The target is a DUF7572 domain-containing protein from unclassified Caudoviricetes, the tailed bacteriophages; the chain shown may be only one domain of it.

Target sequence: MTIDIAPQARTKIATLVKRDLDGFRGEAHLYHVTDGVHEGYVVVSGVVAFDTGPETYIFPADEHGNVVSWGELAGSFKGDIDHERALRDAGFTISLGELRAA

The binder is an antibody Fv with a heavy chain (HC) and a light chain (LC).

Starting design: VH: EVQLVESGAEVKKPGASVKVSCKASGYTFTRYLIHWVRQAPGQRLEWMGWIYPADGTAKYSQKFQDRVTITRDTSASTAYMELSSLRSEDTAIYYCAREPEPGGGFSFLVVRFVMDYWGQGTLVTVSS VL: QSALTQPASVSGSPGQSITISCTGTSSDVEDLGDVSWFQQHPGKAPKLMLYDDSKRPSGVSSRFSGSKSGNTASLTISGLQAEDEADYYCSSEERKTYLVFGGGTKLTVL

The two are predicted to dock like this:
Amino acid sequence: MTIDIAPQARTKIATLVKRDLDGFRGEAHLYHVTDGVHEGYVVVSGVVAFDTGPETYIFPADEHGNVVSWGELAGSFKGDIDHERALRDAGFTISLGELRAA
Amino acid sequence: EVQLVESGAEVKKPGASVKVSCKASGYTFTRYLIHWVRQAPGQRLEWMGWIYPADGTAKYSQKFQDRVTITRDTSASTAYMELSSLRSEDTAIYYCAREPEPGGGFSFLVVRFVMDYWGQGTLVTVSS
Amino acid sequence: QSALTQPASVSGSPGQSITISCTGTSSDVEDLGDVSWFQQHPGKAPKLMLYDDSKRPSGVSSRFSGSKSGNTASLTISGLQAEDEADYYCSSEERKTYLVFGGGTKLTVL
């Protein structure tokens, strides 16, 4: 699914759904994403890779935080763990939703 | 050869704590998750938690999360499991076990609950 | 899955095949997660025989095979040998969050 399909620029919004998902080696958070027409979910994972150090990745996910494809999305980067930066680099404005602490 | 060597048997009284060590050799310690699993005499295996040694992130079974702490010392290639507020039903053999490196790509990000190499086990006996 | 049921024992003769079942016992009909099988000889640590339902780690004989359908997994051992006599445990992960083990099956080779 592509979020960027209109001739007019759309505001891409990422809303935090859940922090610190189970089942990931590092810190992984679930976001709802939309461009006003399409919607879906992504997992943003921060991890210390053993040989390359800290990295941050965005993956498409279902509403429960299961990664549906391991093709990393734009905004992923190496050198730091910064979940919000990854989303901003992907063009999202970050919105606080209802946060359920683990 | 991959080896996980655990500390020796322990005898404890109820209410005490125990800390079991698991020294890894034959592989890059920081690269692989370590799980802790226990087995009471004649009983099934019971998963307690895991640690990712590269950054120290640990997760615990809901049953144990109030009493277990899993840590590591990367300079010693050693993982530790500490169980507090011991009861007689905590008498068990405590194992550390390695999760094998997943295949290529990003599959390494996900915990798989696969345990290829196991320590020899540490008997912890809790009696008054 | 809150529990996994295995037969308490199975037996077979050298050269024969046997199958050990592992069934979810929760009150719903949800499928098992990824299943592993472990062999445990008396006084020894468990040894991984199968993972991801049917995959063999390096060094495990092709006599060991696995399958899964719905909430039941099976371990099949063909060409039974005396050394196969051991306890066998299945495990199933739930949503990558936790792991549950079966009660174990004692395999006797007659």

Residues are numbered sequentially along each chain. Nothing here has been tested for binding at the bench: the structures and the outcomes are all computed.

The site combines a loop containing D20, G23, F24 and R25 with strand residues V47, V48, Y57 and F59, and with F50, W70 and E72 from other loops. It is largely oily and aromatic, with charges at R25, E72 and D20. HC does most of the work in the starting model, and its CDR-H3 lies across both the loop and the strands. LC adds a backbone contact from K96 to G23 and packing of T97 on D22.

Problem: Trial 1 brings three HC mutations together: Y52E and A54S in CDR-H2, and F108W in CDR-H3. In the starting design, Y52 packs on target R25 and its side chain hydrogen-bonds to the backbone of V48. A54 only grazes V48, and F108 makes a backbone hydrogen bond to R25. What happens to predicted affinity?

Solution: Predicted affinity is lower, so the starting design remains the best design so far. The model places none of the three new residues reliably, so their contacts cannot be read. Losing the Y52 ring may contribute, but the trial cannot separate the three mutations.

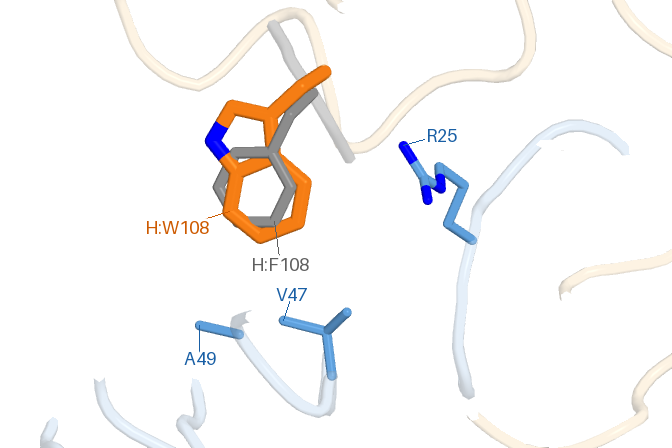
HC F108W near target R25, V47 and A49, with the old side chain gray, the new one orange and the target's residues blue. Dashes in these pictures mark polar contacts in a single prediction; the description keeps to bonds found in a majority of the models.

Problem: Trial 2 makes one mutation in CDR-H3, HC V111F. V111 pairs backbone to backbone with target G23 and packs on G23 and F24. Does a large aromatic ring suit this spot?

Solution: The variant scores below the best design so far, which stays in place. F111 has no dependable position in the model. A likely reason is size: the ring may lack room among its present neighbours.

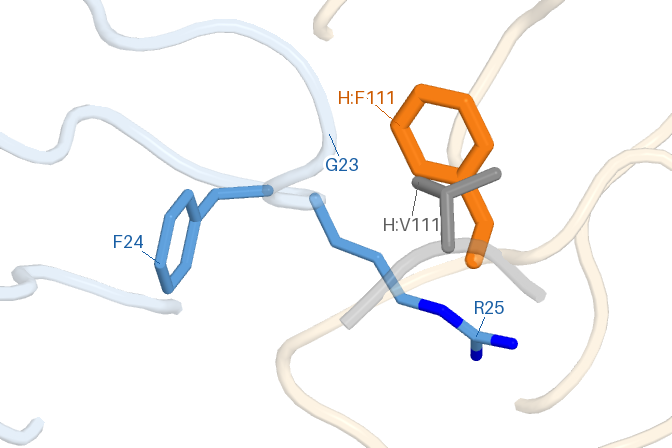
HC V111F beside target G23, F24 and R25.

Problem: Trial 3 turns to CDR-H1 with HC R31E. R31 makes a backbone hydrogen bond to target R25, and its side chain packs on F50. What does reversing the charge do?

Solution: A predicted loss, and the mutation is not kept. The pose of E31 is uncertain. The shorter side chain probably covers F50 less well, though the contacts cannot confirm it.

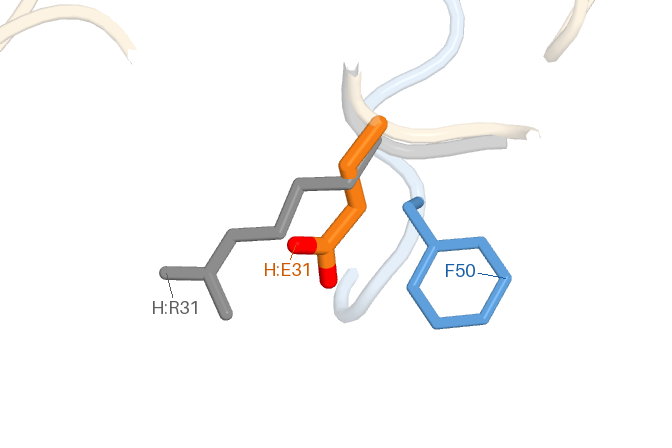
HC R31E facing target F50.

Problem: Trial 4 is HC Y52F in CDR-H2. Y52 packs on target R25, and its side chain hydrogen-bonds to the backbone of V48. The mutation keeps the ring and removes only the hydroxyl. How much does that group matter?

Solution: It appears to matter, since the mutation is expected to reduce affinity; Y52 stays. F52 is not placed with confidence, but phenylalanine has no hydroxyl with which to make the bond to V48, which is the likely reason.

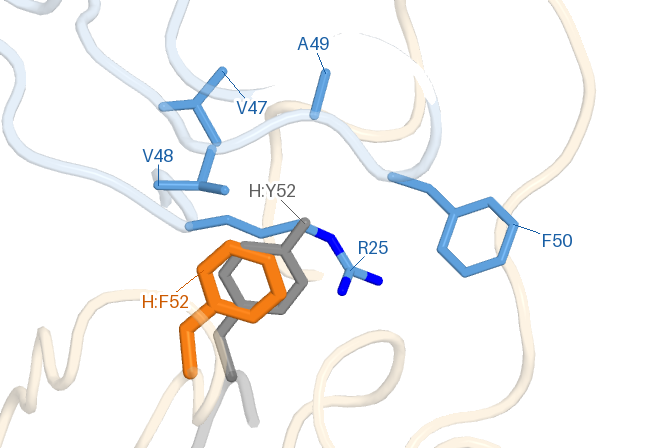
HC Y52F among target R25, V47, V48, A49 and F50.

Problem: Trial 5 is HC F106R in CDR-H3. F106 packs on target Y57, F59, W70 and E72. What follows when a ring gives way to a long, positively charged chain?

Solution: Predicted affinity is much higher, and this becomes the best design so far. R106 still packs on Y57, F59 and W70, and it gains a hydrogen bond to Y57 and a salt bridge with E72. It also lies close to K78, a like charge. Nearby, HC S107 now packs on W70, while HC W50 loses its contact with F24. The likely reason for the gain is the opposite charge offered to E72.

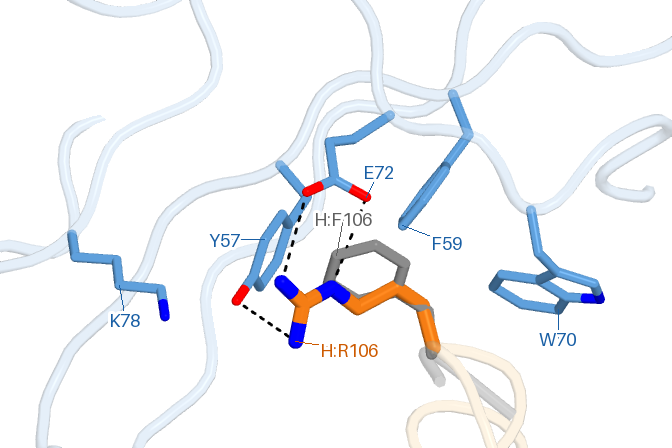
HC F106R with target Y57, F59, W70, E72 and K78.

Problem: Trial 6 combines three CDR-H3 mutations: HC R106Y, L109E and V111P. R106 has the contacts just described. L109 pairs backbone to backbone with target R25 and packs on V47, F59 and W70; V111 pairs in the same way with G23 and packs on G23 and F24. Can the loop take all three?

Solution: The variant scores far below the best design so far, which is retained. None of the new residues has a trustworthy pose. A charged E109 is a poor match for oily V47, F59 and W70, but the blame cannot be divided among the three.

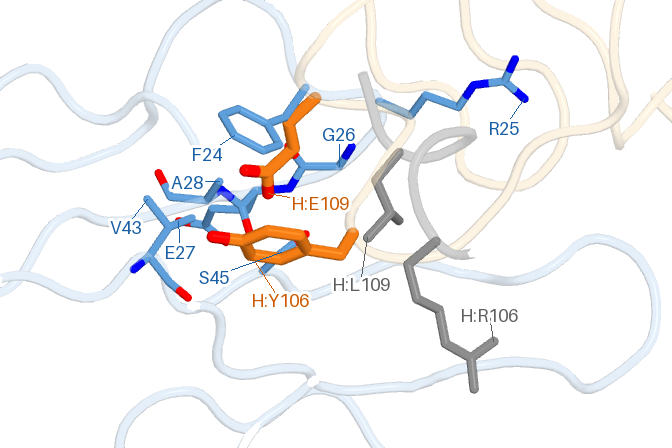
HC R106Y and L109E laid onto the earlier design's pose, with target F24, R25, G26, E27, A28, V43 and S45.

Problem: Trial 7 is HC L109I, alone. L109 pairs with the backbone of target R25 and packs on V47, F59 and W70. Isoleucine is equally oily and has the same number of atoms, only branched differently. Is the swap neutral?

Solution: Far from it: there is a large predicted loss, and L109 is kept. The model does not settle on a position for I109, so the contacts do not explain the result. Side-chain shape may matter here.

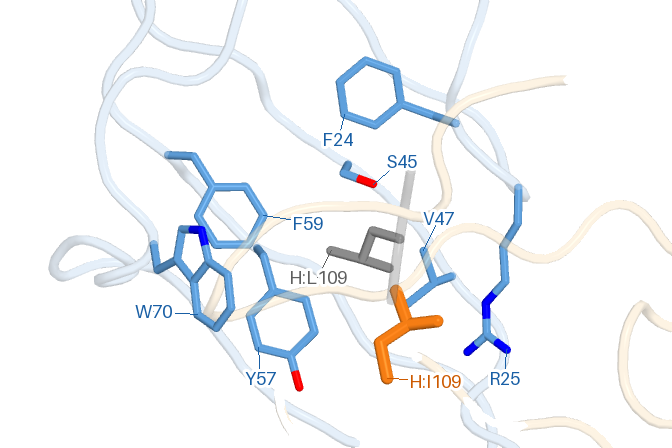
HC L109I near target F24, R25, S45, V47, Y57, F59 and W70.

Problem: Trial 8 returns to CDR-H2 with HC Y52R. Y52 still packs on target R25 and bonds through its side chain to the backbone of V48. Would an arginine serve in its place?

Solution: Predicted affinity is much lower, and the best design so far is unchanged. R52 cannot be placed reliably. The probable reason is that the mutation sets a positive charge near R25, which is itself positive.

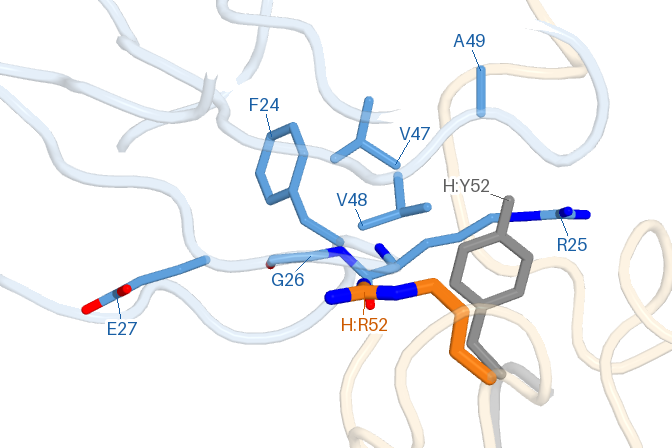
HC Y52R laid onto the earlier design's pose, with target F24, R25, G26, E27, V47, V48 and A49.

Problem: Trial 9 is HC F108L in CDR-H3. F108 contacts the target through a backbone hydrogen bond to R25. Does its side chain matter at all?

Solution: The mutation is expected to reduce affinity strongly, so F108 remains. L108 keeps the same backbone bond to R25, and the listed contacts therefore do not explain the drop. Loss of the aromatic ring is a possible cause.

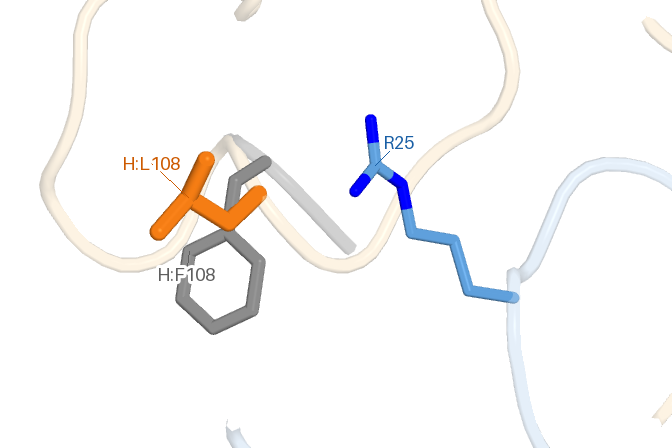
HC F108L beside target R25.

Problem: Trial 10 is HC W50Q in CDR-H2. W50 packs on target R25. Can a smaller, polar side chain take over?

Solution: The answer is a large predicted loss, and W50 stays. Q50 has no clear pose. Glutamine lacks the broad aromatic surface that tryptophan lays against R25, which probably accounts for the result.

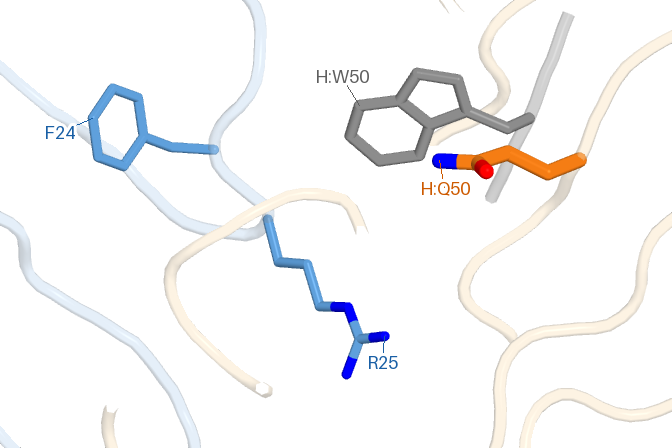
HC W50Q near target F24 and R25.

Problem: Trial 11 is HC F108W, this time on its own and with R106 in place. F108 offers the target only its backbone bond to R25. What does a larger aromatic ring do?

Solution: Predicted affinity is higher, and W108 joins the best design so far. The backbone bond to R25 remains, and the residue now packs on R25, V47 and A49. The likely reason is the larger aromatic surface.

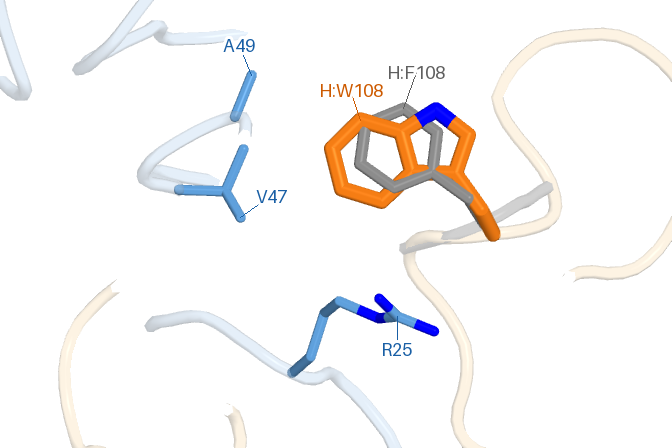
HC F108W with target R25, V47 and A49.

Problem: Trial 12 is HC L109I again, now beside W108. L109 has the same contacts as before: the backbone pairing with target R25, and packing on V47, F59 and W70. Does the new neighbour change the answer?

Solution: It does not; the variant scores far below the best design so far, and L109 is kept. I109 again lacks a confident position, so the contacts leave the result unexplained.

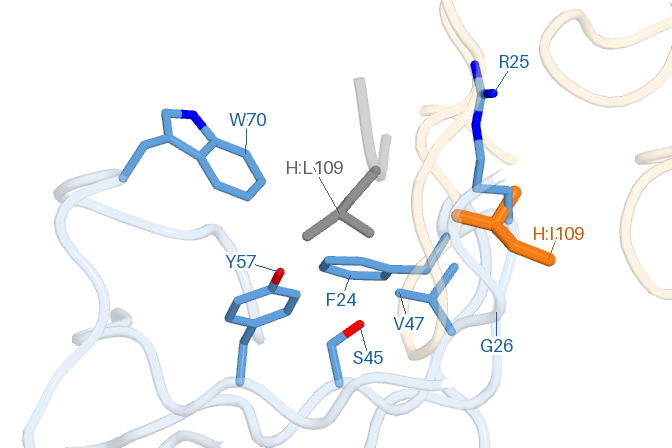
HC L109I laid onto the earlier design's pose, with target F24, R25, G26, S45, V47, Y57 and W70.

Problem: Trial 13 changes three neighbours in CDR-H3: HC R106T, S107A and W108S. R106 bonds to target Y57, packs on Y57, F59 and W70, and forms the salt bridge with E72. S107 packs on W70; W108 packs on R25, V47 and A49 and has a backbone bond to R25. What remains with three small side chains?

Solution: Very little, it seems: predicted affinity falls sharply, and the best design so far holds. No new residue is placed convincingly. Losing the charge opposite E72 and the ring of W108 probably hurts, though their shares are unknown.

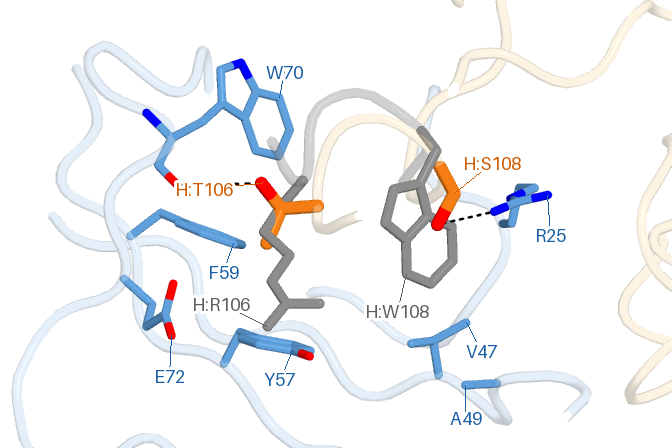
HC R106T and W108S with target R25, V47, A49, Y57, F59, W70 and E72.

Problem: Trial 14 joins HC A54V, L109I and V111F. A54 packs on target F50. L109 pairs with the backbone of R25 and packs on V47, F59 and W70, while V111 pairs with the backbone of G23 and packs on G23. How do the three fare together?

Solution: The combination is expected to enhance affinity, and it becomes the best design so far. V54 packs on V48 and F50. I109 packs on F24, V47, Y57 and F59, and F111 on G23 and F24; both keep their backbone pairings. HC K59 loses its salt bridge with D20. Added oily contact probably helps, but the gain belongs to the set, not to any one mutation.

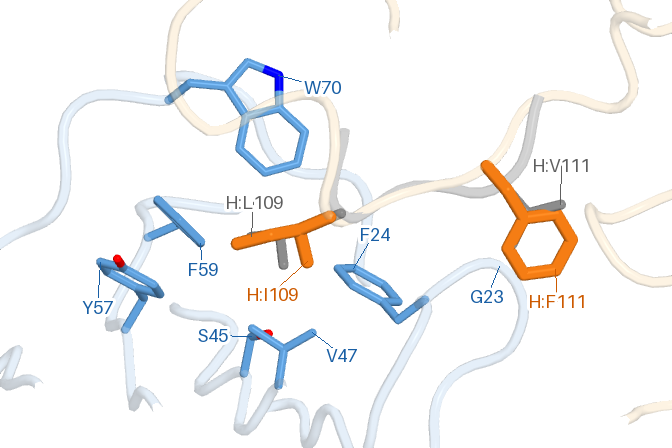
HC L109I and V111F with target G23, F24, S45, V47, Y57, F59 and W70.

Problem: Trial 15 is HC S107R in CDR-H3. S107 packs on target W70. Is there a use for a second arginine next to R106?

Solution: A large predicted loss says no, and S107 stays. R107 has no settled pose. Two adjacent positive charges may repel each other, which would fit the result.

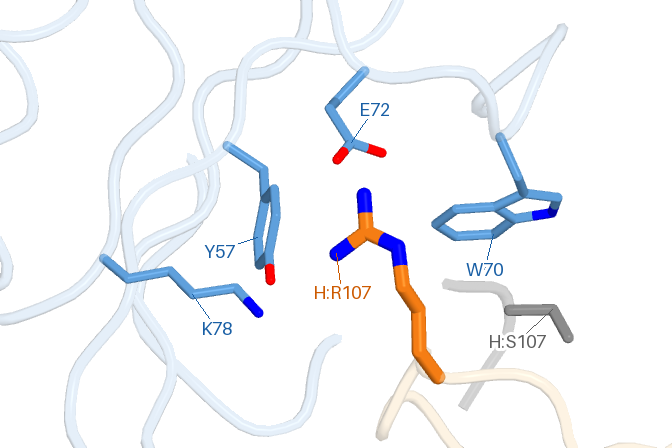
HC S107R laid onto the earlier design's pose, with target Y57, W70, E72 and K78.

The overall best is the design from trial 14, which carries HC A54V, F106R, F108W, L109I and V111F. Its predicted affinity is far above that of the starting design.

Final design: VH: EVQLVESGAEVKKPGASVKVSCKASGYTFTRYLIHWVRQAPGQRLEWMGWIYPVDGTAKYSQKFQDRVTITRDTSASTAYMELSSLRSEDTAIYYCAREPEPGGGRSWIVFRFVMDYWGQGTLVTVSS VL: QSALTQPASVSGSPGQSITISCTGTSSDVEDLGDVSWFQQHPGKAPKLMLYDDSKRPSGVSSRFSGSKSGNTASLTISGLQAEDEADYYCSSEERKTYLVFGGGTKLTVL

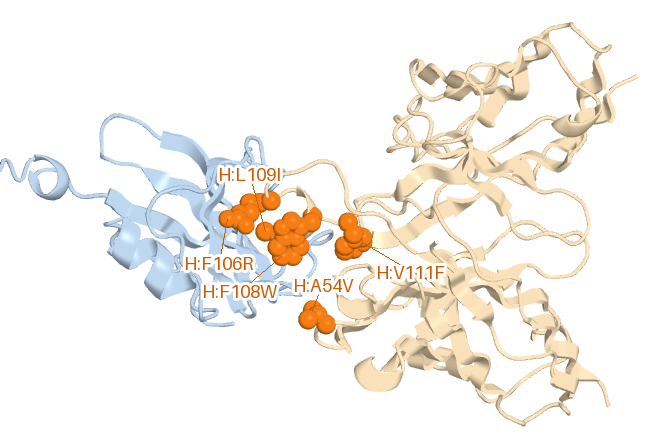
The whole final complex, with the target pale blue, the binder pale orange and the side chains that differ from the start shown as orange spheres.

What, then, does this target want from a binder? The predictions favor an interface carried by HC, above all by CDR-H3. Position 106 wants a long, positive side chain that can reach E72 while packing on Y57, F59 and W70. Position 108 wants a wide aromatic, with W ahead of F and L well behind. Position 107 favors a small residue against W70, and arginine there is disfavored.

Positions 109 and 111 want oily side chains, but the choice depends on the neighbours. I109 does badly alone in two settings, and F111 does worse alone in the starting design, yet both sit in the best design alongside V54. Such positions are better explored together than judged singly.

In CDR-H2, Y52 offers both a ring for R25 and a hydroxyl for V48; F and R each do worse alone, and so does E in a mixed trial. W50 is favored over Q against R25. V54 looks suitable near V48 and F50, though it was never tested alone. In CDR-H1, R31 is preferred to E beside F50. The predictions advise against putting a positive charge at position 52, near R25, and against trading the large side chains that cover the site for small or polar ones.